Side-chain replacements in a nanobody against a Rieske domain protein

The target was a Rieske domain-containing protein from a Marinimicrobia bacterium: MTNWTKLTDCRNLPVQQGRVVVVNEKPIAVFNIDGEFTAMDNRCPHRGGSLGDGEIEGEIVTCPWHGWQFNCRTGRAVENSSITVPTFPVDVRPDGLFVRID

The starting binder was a nanobody (VHH) of 113 residues: QVQLQESGGGLVQAGGSLRLSCAASGNTSSIIWMGWYRQAPGKEREFVAAILRRGGTNYADSVKGRFTISRDNAKNTVYLQMNSLKPEDTAVYYCASIGERYWGQGTQVTVSS

Backbone model:
Amino acid sequence: MTNWTKLTDCRNLPVQQGRVVVVNEKPIAVFNIDGEFTAMDNRCPHRGGSLGDGEIEGEIVTCPWHGWQFNCRTGRAVENSSITVPTFPVDVRPDGLFVRID
Amino acid sequence: QVQLQESGGGLVQAGGSLRLSCAASGNTSSIIWMGWYRQAPGKEREFVAAILRRGGTNYADSVKGRFTISRDNAKNTVYLQMNSLKPEDTAVYYCASIGERYWGQGTQVTVSS
Repeated sequence: MTNWTKLTDCRNLPVQQGRVVVVNEKPIAVFNIDGEFTAMDNRCPHRGGSLGDGEIEGEIVTCPWHGWQFNCRTGRAVENSSITVPTFPVDVRPDGLFVRID
Repeated sequence: QVQLQESGGGLVQAGGSLRLSCAASGNTSSIIWMGWYRQAPGKEREFVAAILRRGGTNYADSVKGRFTISRDNAKNTVYLQMNSLKPEDTAVYYCASIGERYWGQGTQVTVSS
């Protein structure tokens, strides 16, 4: 049984922007990458910066705290591919966006 | 390749102000994030402040309200306005870019009591 949770504040997320959304008490970074929505853990593995508040260019988000960069689709750190932020599937439905964090 | 050059350090009395600059050169179109760090003798380097290309800022708690980071994207330069300086702010201040990948040589700030 898969648990999908509706994302309540992502309806108007502009292209090339991210947002922090709390799902079951877990902060999740949601990105609109060229019309495709991706989701990953909001916590930067370096020192806990907020990835959903980062700046996006192409598929890459730059963490606002210490400038580490991650691919928004894969969660992989640009400078060290052995470091990965957990990613979550996003399902686009007629009534909104849904994420599965389990 | 990005090169970073700090300037503006010096000796200042406690309670005074100082403005640091960090000029970036080379492949500057890739620079989204720029930050300031500092290192006092015998201590670990610590984060001070950072700014994103579009203006978002982040500050260490110890400097919040006293220091202001800003940037001039046309000049590829980041500034750190330091007000209400304390002896505890004495350190070498380093500019960093591209996720802490590139570093300047540092500029000494000394705050006398």

Residues are numbered sequentially along each chain, not by an antibody scheme. All structures and outcomes below were computed, and none was tested by experiment.

The site combined an acidic strand, carrying target E55 and E57, with target T62 and the loop of P64, W65 and H66. The binder's CDR2 faced the acids with R53 and R54, while its I32 and L52 lay against target E55 and nearby residues. Binder W33, Y37, F47 and N58 gathered around the loop. In CDR3, binder G99 hydrogen-bonded to target G67, and binder R101 formed a salt bridge with target E79. Each mutant was made from, and compared with, the best binder so far, called the working design.

1. W33Y/E100I altered CDR1 and CDR3. Binder W33 had hydrogen-bonded to the backbone of target P64 and W65 and rested on W65, H66 and G67, while binder E100 only grazed target H46, H66 and W68. What followed for predicted binding was severe impairment. The mutant could not be placed reliably. Tyrosine may have failed to reproduce the indole's fit and hydrogen bonding, but the two replacements were not separated.

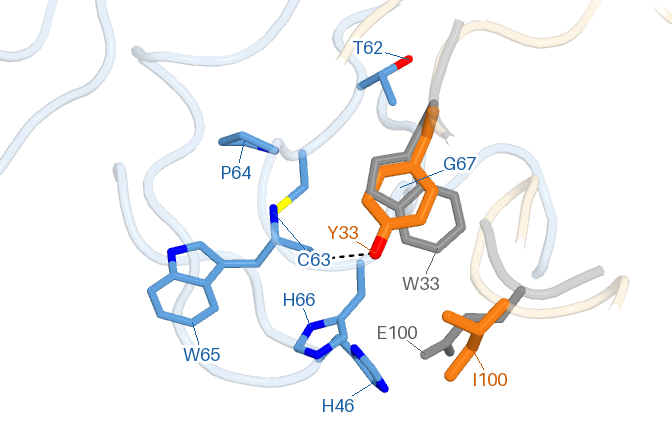
W33Y/E100I near target H46 and P64 to G67, with old side chains in gray, new ones in orange and target residues in blue. Each close-up shows one of several predicted models, with close polar atoms joined by dashes; a bond that most other predictions lack is treated as absent in the text.

2. A50F/G99Y put aromatic rings at two small binder positions. A50 in CDR2 had lightly brushed target P64 and W65, and G99 had bonded backbone to backbone with target G67. The model estimated that the pair greatly diminished binding. No dependable arrangement emerged, possibly because one or both rings lacked room so near the target.

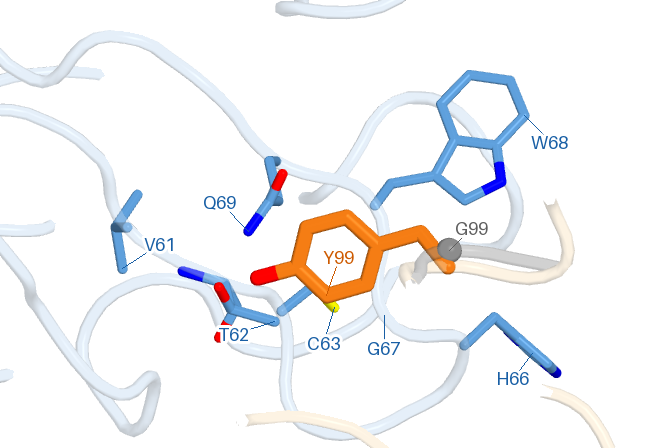
G99Y laid onto the earlier design's pose, beside target H66, G67, W68 and Q69.

3. G56R/N58M changed CDR2, where G56 had made no lasting contact and N58 had leaned on target W65. Under these replacements, predicted binding was better, and the mutant became the working design. Binder R56 lay against target D53 in a salt bridge, M58 covered target P64 and W65, and framework F47 also reached target W65. Both the charge pair and the wider nonpolar contact may have helped.

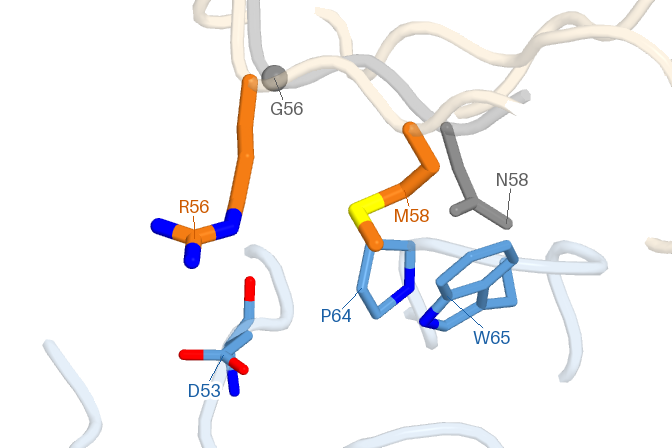
G56R/N58M with target D53, P64 and W65.

4. I32Y/R56S replaced a CDR1 isoleucine that had rested on target E55 and T62, along with the arginine paired with target D53. This mutant was predicted to lose affinity. Binder Y32 lay against target E57 and Q69 instead. Binder S56 and the backbone of binder G55 hydrogen-bonded to target E55, which lost its salt bridge with binder R54. The added hydrogen bonds apparently did not repay the contacts given up.

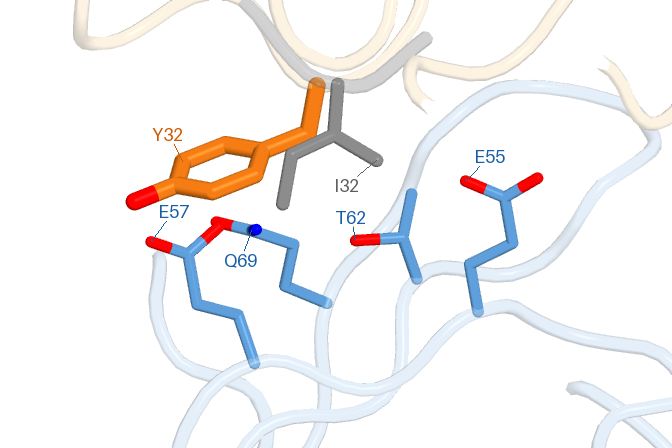
I32Y among target E55, E57, T62 and Q69.

5. I32K/E100T made the binder more positive. Its I32 had touched target E55 and T62, and in the working design its E100 had a hydrogen bond to target H46, a salt bridge with R47 and contact with H66. Computed affinity worsened sharply. The binder's position became uncertain, which suggested that extra positive charge was not enough to suit this acidic site.

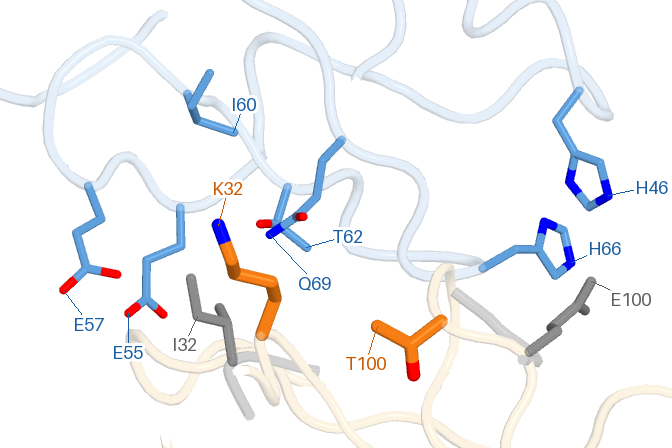
I32K/E100T overlaid on the earlier pose, with target H46, E55, E57, T62 and H66.

6. I32E/R56W put an acid where the binder had met target E55 and T62, and an indole where it had paired with target D53. The predicted consequence was a large loss of binding. The model gave no trustworthy complex. Repulsion between the new glutamate and target E55 or E57 was plausible, although a salt bridge had also been removed.

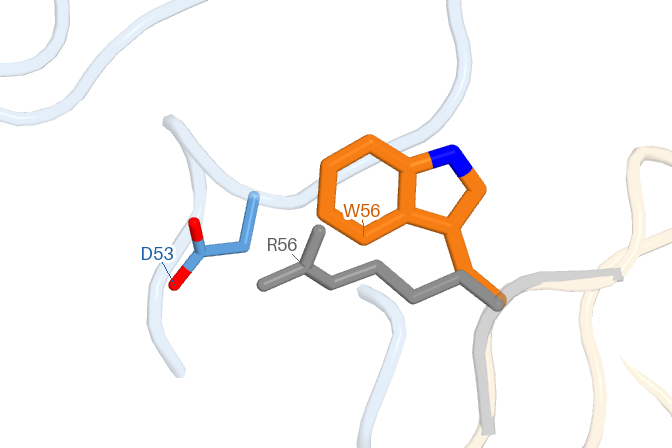
R56W superimposed on the earlier pose, next to target D53.

7. I32S/L52K exchanged two aliphatic binder residues for polar ones. I32 had contacted target E55 and T62, and L52 in CDR2 had lain across target G54, E55, T62 and P64. By the model's estimate, binding was greatly diminished. No clear binding mode remained. The two original side chains may have formed a shared nonpolar patch that a short hydroxyl and a charged amine could not maintain.

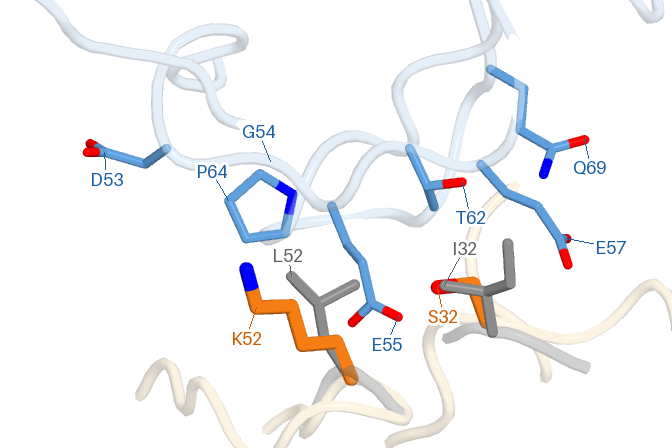
I32S/L52K laid onto the earlier pose, facing target G54, E55, T62 and P64.

8. I32N/Y59F placed an amide at the binder's contact with target E55 and T62, and removed the hydroxyl from a CDR2 tyrosine that had only skimmed target W65. With this pair, modelled binding was far worse. The new contacts could not be assigned with confidence. Loss of the isoleucine seemed the likelier cause, given its closer involvement, but Y59F was never tried alone.

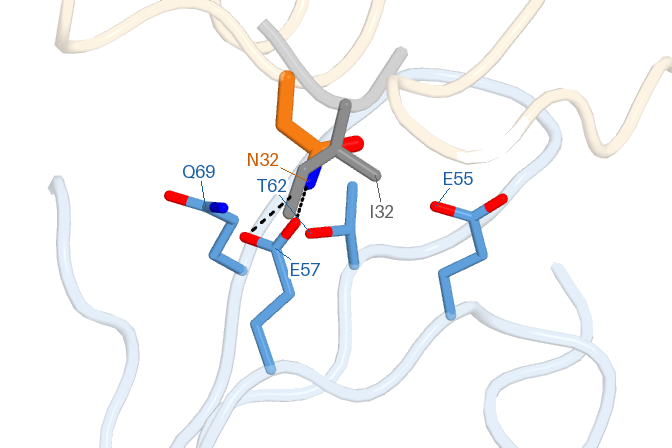
I32N with target E55, E57, T62 and Q69.

9. R54N removed a positive charge from CDR2. The arginine had held target E55 through a backbone hydrogen bond, close packing and a salt bridge. The mutant was predicted to keep about the same affinity, and the working design stayed unchanged. Binder N54 preserved the hydrogen bond and the packing, so the salt bridge probably contributed little. Exposed charge pairs often gain little over their interactions with water.

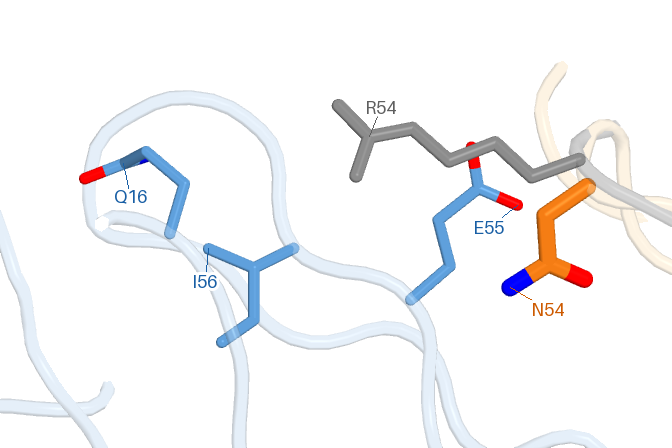
R54N beside target Q16, E55 and I56.

10. I32H/R54G changed two binder residues that had both touched target E55, the isoleucine also reaching target T62. Predicted affinity worsened. Binder H32 hydrogen-bonded to target E57 in place of its former packing. Binder G54 kept only the backbone hydrogen bond to target E55, and binder R53 lost its own. Since the charge at position 54 had seemed dispensable, reduced packing or a more flexible CDR2 was the likelier explanation.

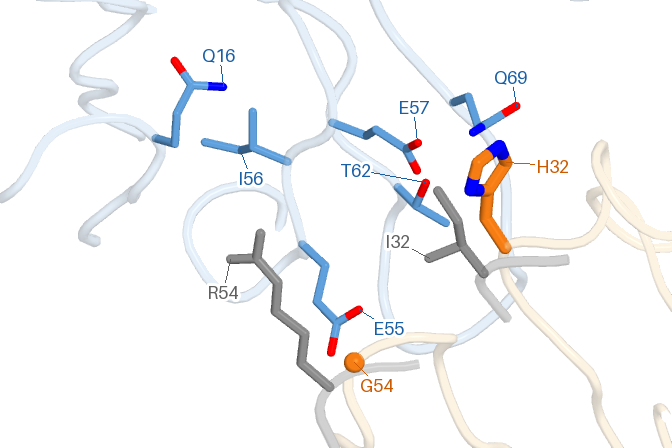
I32H/R54G near target E55, I56, E57 and T62.

11. L52W/R56K enlarged the binder leucine that had covered target G54, E55, T62 and P64, and substituted lysine for the arginine at target D53. What followed in the prediction was heavily impaired binding. The model could not settle on a placement. Lysine conserved the charge, so crowding by tryptophan was a reasonable, though unproven, explanation.

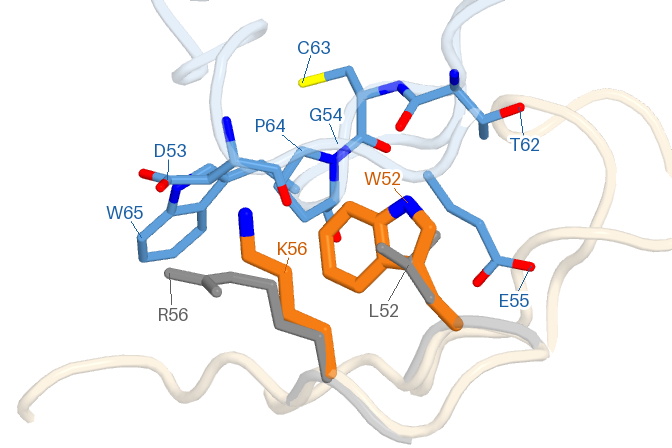
L52W/R56K overlaid on the earlier pose, with target D53, G54, E55, T62 and P64.

12. S30G/I98K changed one residue in CDR1 and one in CDR3, neither in steady contact with the target. The model estimated that the pair boosted binding, and both replacements entered the working design. Neither new residue made a lasting contact either, so the contacts did not explain the gain. An effect on loop shape or overall charge was possible.

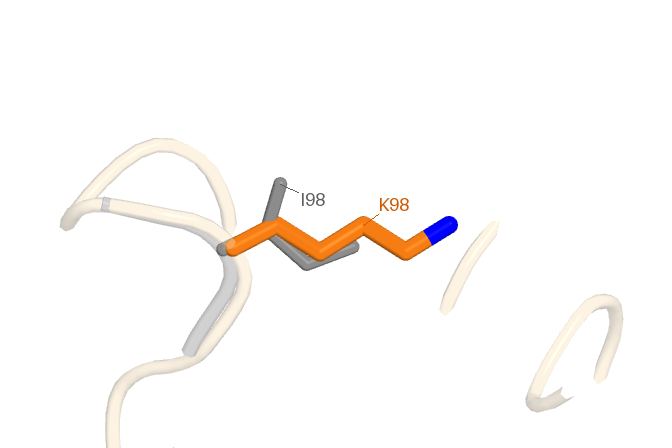
I98K, with no target residue close enough to be drawn.

13. R53D/M58Y reversed one CDR2 charge and added a ring. Binder R53 had formed salt bridges with target E55 and E57 and a backbone hydrogen bond to E55, while binder M58 had covered target P64 and W65. Under these replacements, predicted binding was far worse. No convincing complex was found. Aspartate would probably have been repelled by both glutamates, and tyrosine may have fitted less easily than flexible methionine.

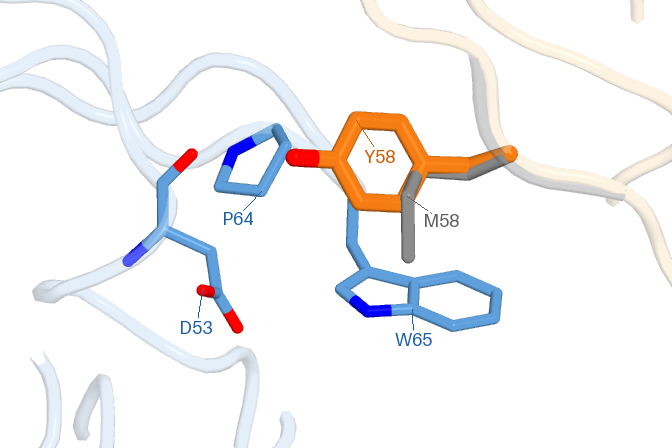
M58Y superimposed on the earlier pose, near target D53, P64 and W65.

14. I32K, this time alone, replaced the binder side chain lying against target E55 and T62. The mutant was predicted to lose much of its affinity. Its orientation on the target was unresolved. Lysine was disfavored despite the nearby acids, which suggested that this position needed compact nonpolar packing. That reading also fitted the mutants carrying tyrosine, glutamate, serine, asparagine or histidine here.

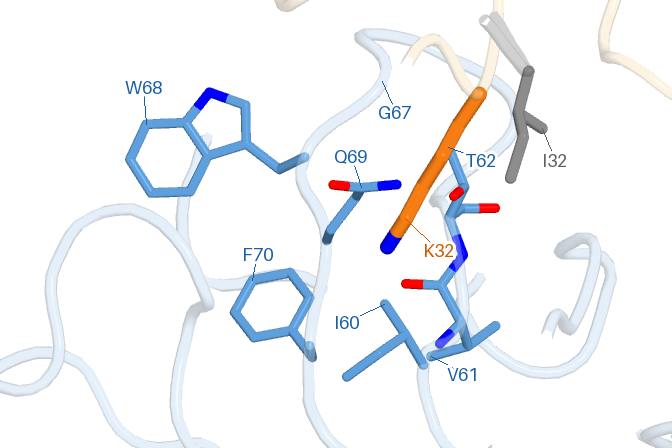
I32K laid onto the earlier pose, with target T62, G67, W68 and Q69.

15. E100F replaced the CDR3 glutamate, which in the current working design had hydrogen-bonded to target H46. Computed affinity fell steeply. No reliable contacts could be read. Phenylalanine could not supply that hydrogen bond and added bulk, so a polar or acidic group was probably preferred, consistent with the mutants containing E100I and E100T.

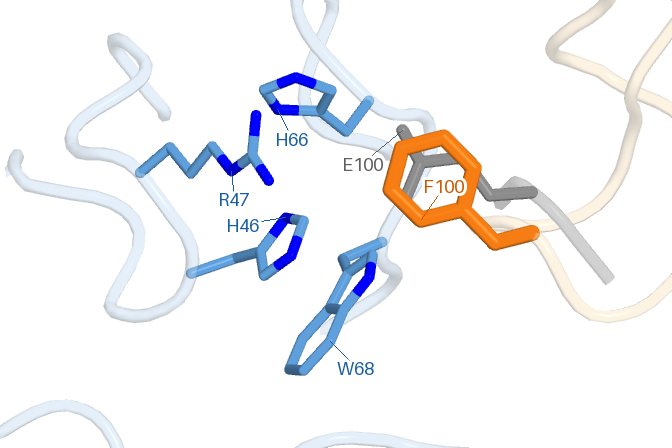
E100F among target H46, R47, H66 and W68.

16. W33L/R54L introduced two leucines into the binder. W33 had spread over target P64 to G67 and hydrogen-bonded to that loop's backbone, while R54 had engaged target E55. The modelled result was a severe impairment of binding. The mutant had no well-defined position. Position 54 had tolerated asparagine, so loss of the broad indole and its hydrogen-bond donor was the stronger suspect, though it was not isolated.

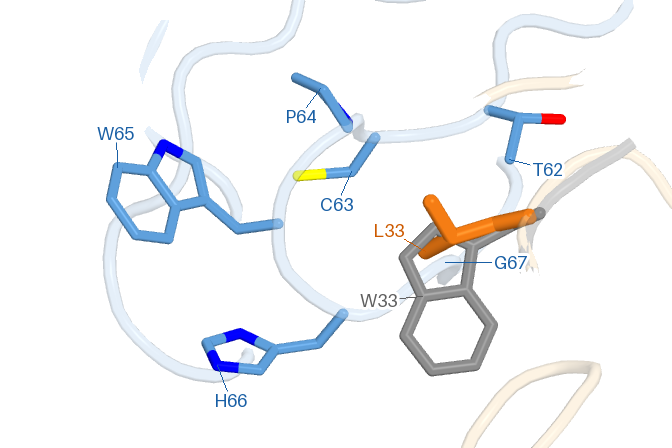
W33L overlaid on the earlier pose, against target P64, W65, H66 and G67.

17. R56Y replaced the CDR2 arginine, which by then had been resting on target D53 and hydrogen-bonding to its backbone. The model estimated that binding was strengthened, and this mutant became the working design. Binder Y56 hydrogen-bonded to target D53 and lay against both D53 and P64. Elsewhere, binder I32 reached target E57, binder Y37 met target H66, and binder R54 bonded to the backbone of target D53. Tyrosine probably suited the spot by offering a hydroxyl to the acid and a ring to the proline.

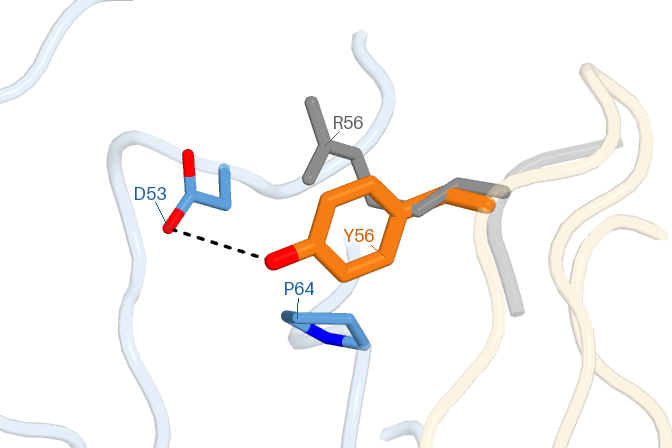
R56Y with target D53 and P64.

18. L52Y/R53L changed adjacent CDR2 residues. L52 had touched target G54, E55 and P64, and R53 had paired with target E55 and E57. With these replacements, predicted binding was much worse. The binder could not be located with any certainty. A ring may have crowded the leucine's space, the lost salt bridges may have mattered, or both.

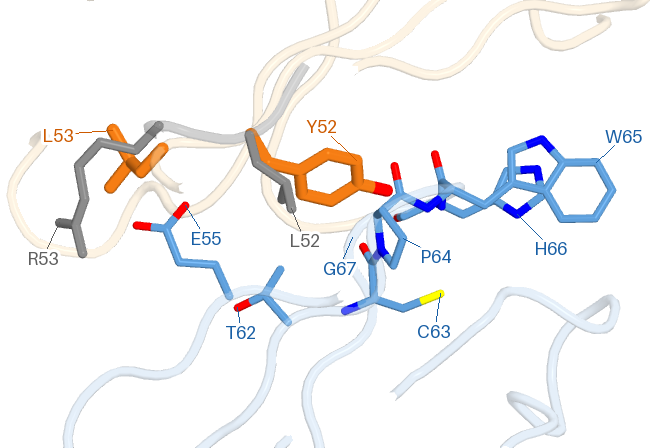
L52Y/R53L laid onto the earlier pose, near target E55, T62, P64 and W65.

The best design overall was mutant 17, which carried S30G/G56Y/N58M/I98K relative to the start. It was predicted to bind far better than the starting binder, with a confidently modelled interface.

Its sequence was: QVQLQESGGGLVQAGGSLRLSCAASGNTSGIIWMGWYRQAPGKEREFVAAILRRGYTMYADSVKGRFTISRDNAKNTVYLQMNSLKPEDTAVYYCASKGERYWGQGTQVTVSS

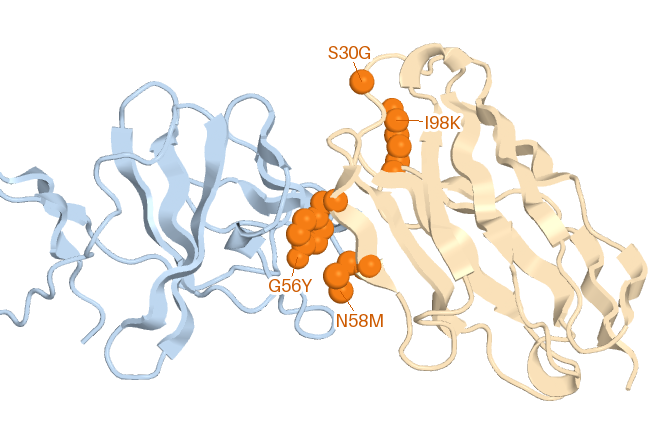
The whole final complex, with the target in pale blue, the binder in pale orange and side chains that differ from the start as orange spheres.

The predictions favored a binder that covered the target's P64 to H66 loop with aromatic and nonpolar side chains. Binder W33 provided both packing and hydrogen bonds to the loop's backbone, supported by Y37, F47 and M58. Beside target E55, the preference was for medium aliphatic residues, binder I32 and L52, with the more direct evidence at position 32. At binder position 56, a tyrosine spanning target D53 and P64 was favored over arginine.

Charge was favored in particular places: binder R53 against target E55 and E57, and binder E100 near target H46 and H66. Binder R101 paired with target E79 but was never varied. Binder position 54 tolerated asparagine, which kept its packing and backbone hydrogen bond, and S30G/I98K was favored as a pair without steady contact.

The clearest things to avoid in the binder were lysine at 32 and phenylalanine at 100. Evidence from paired replacements also argued against other polar or aromatic residues at 32, smaller residues at 33, rings or lysine at 52, loss of arginine at 53, and rings at 50 and 99 together.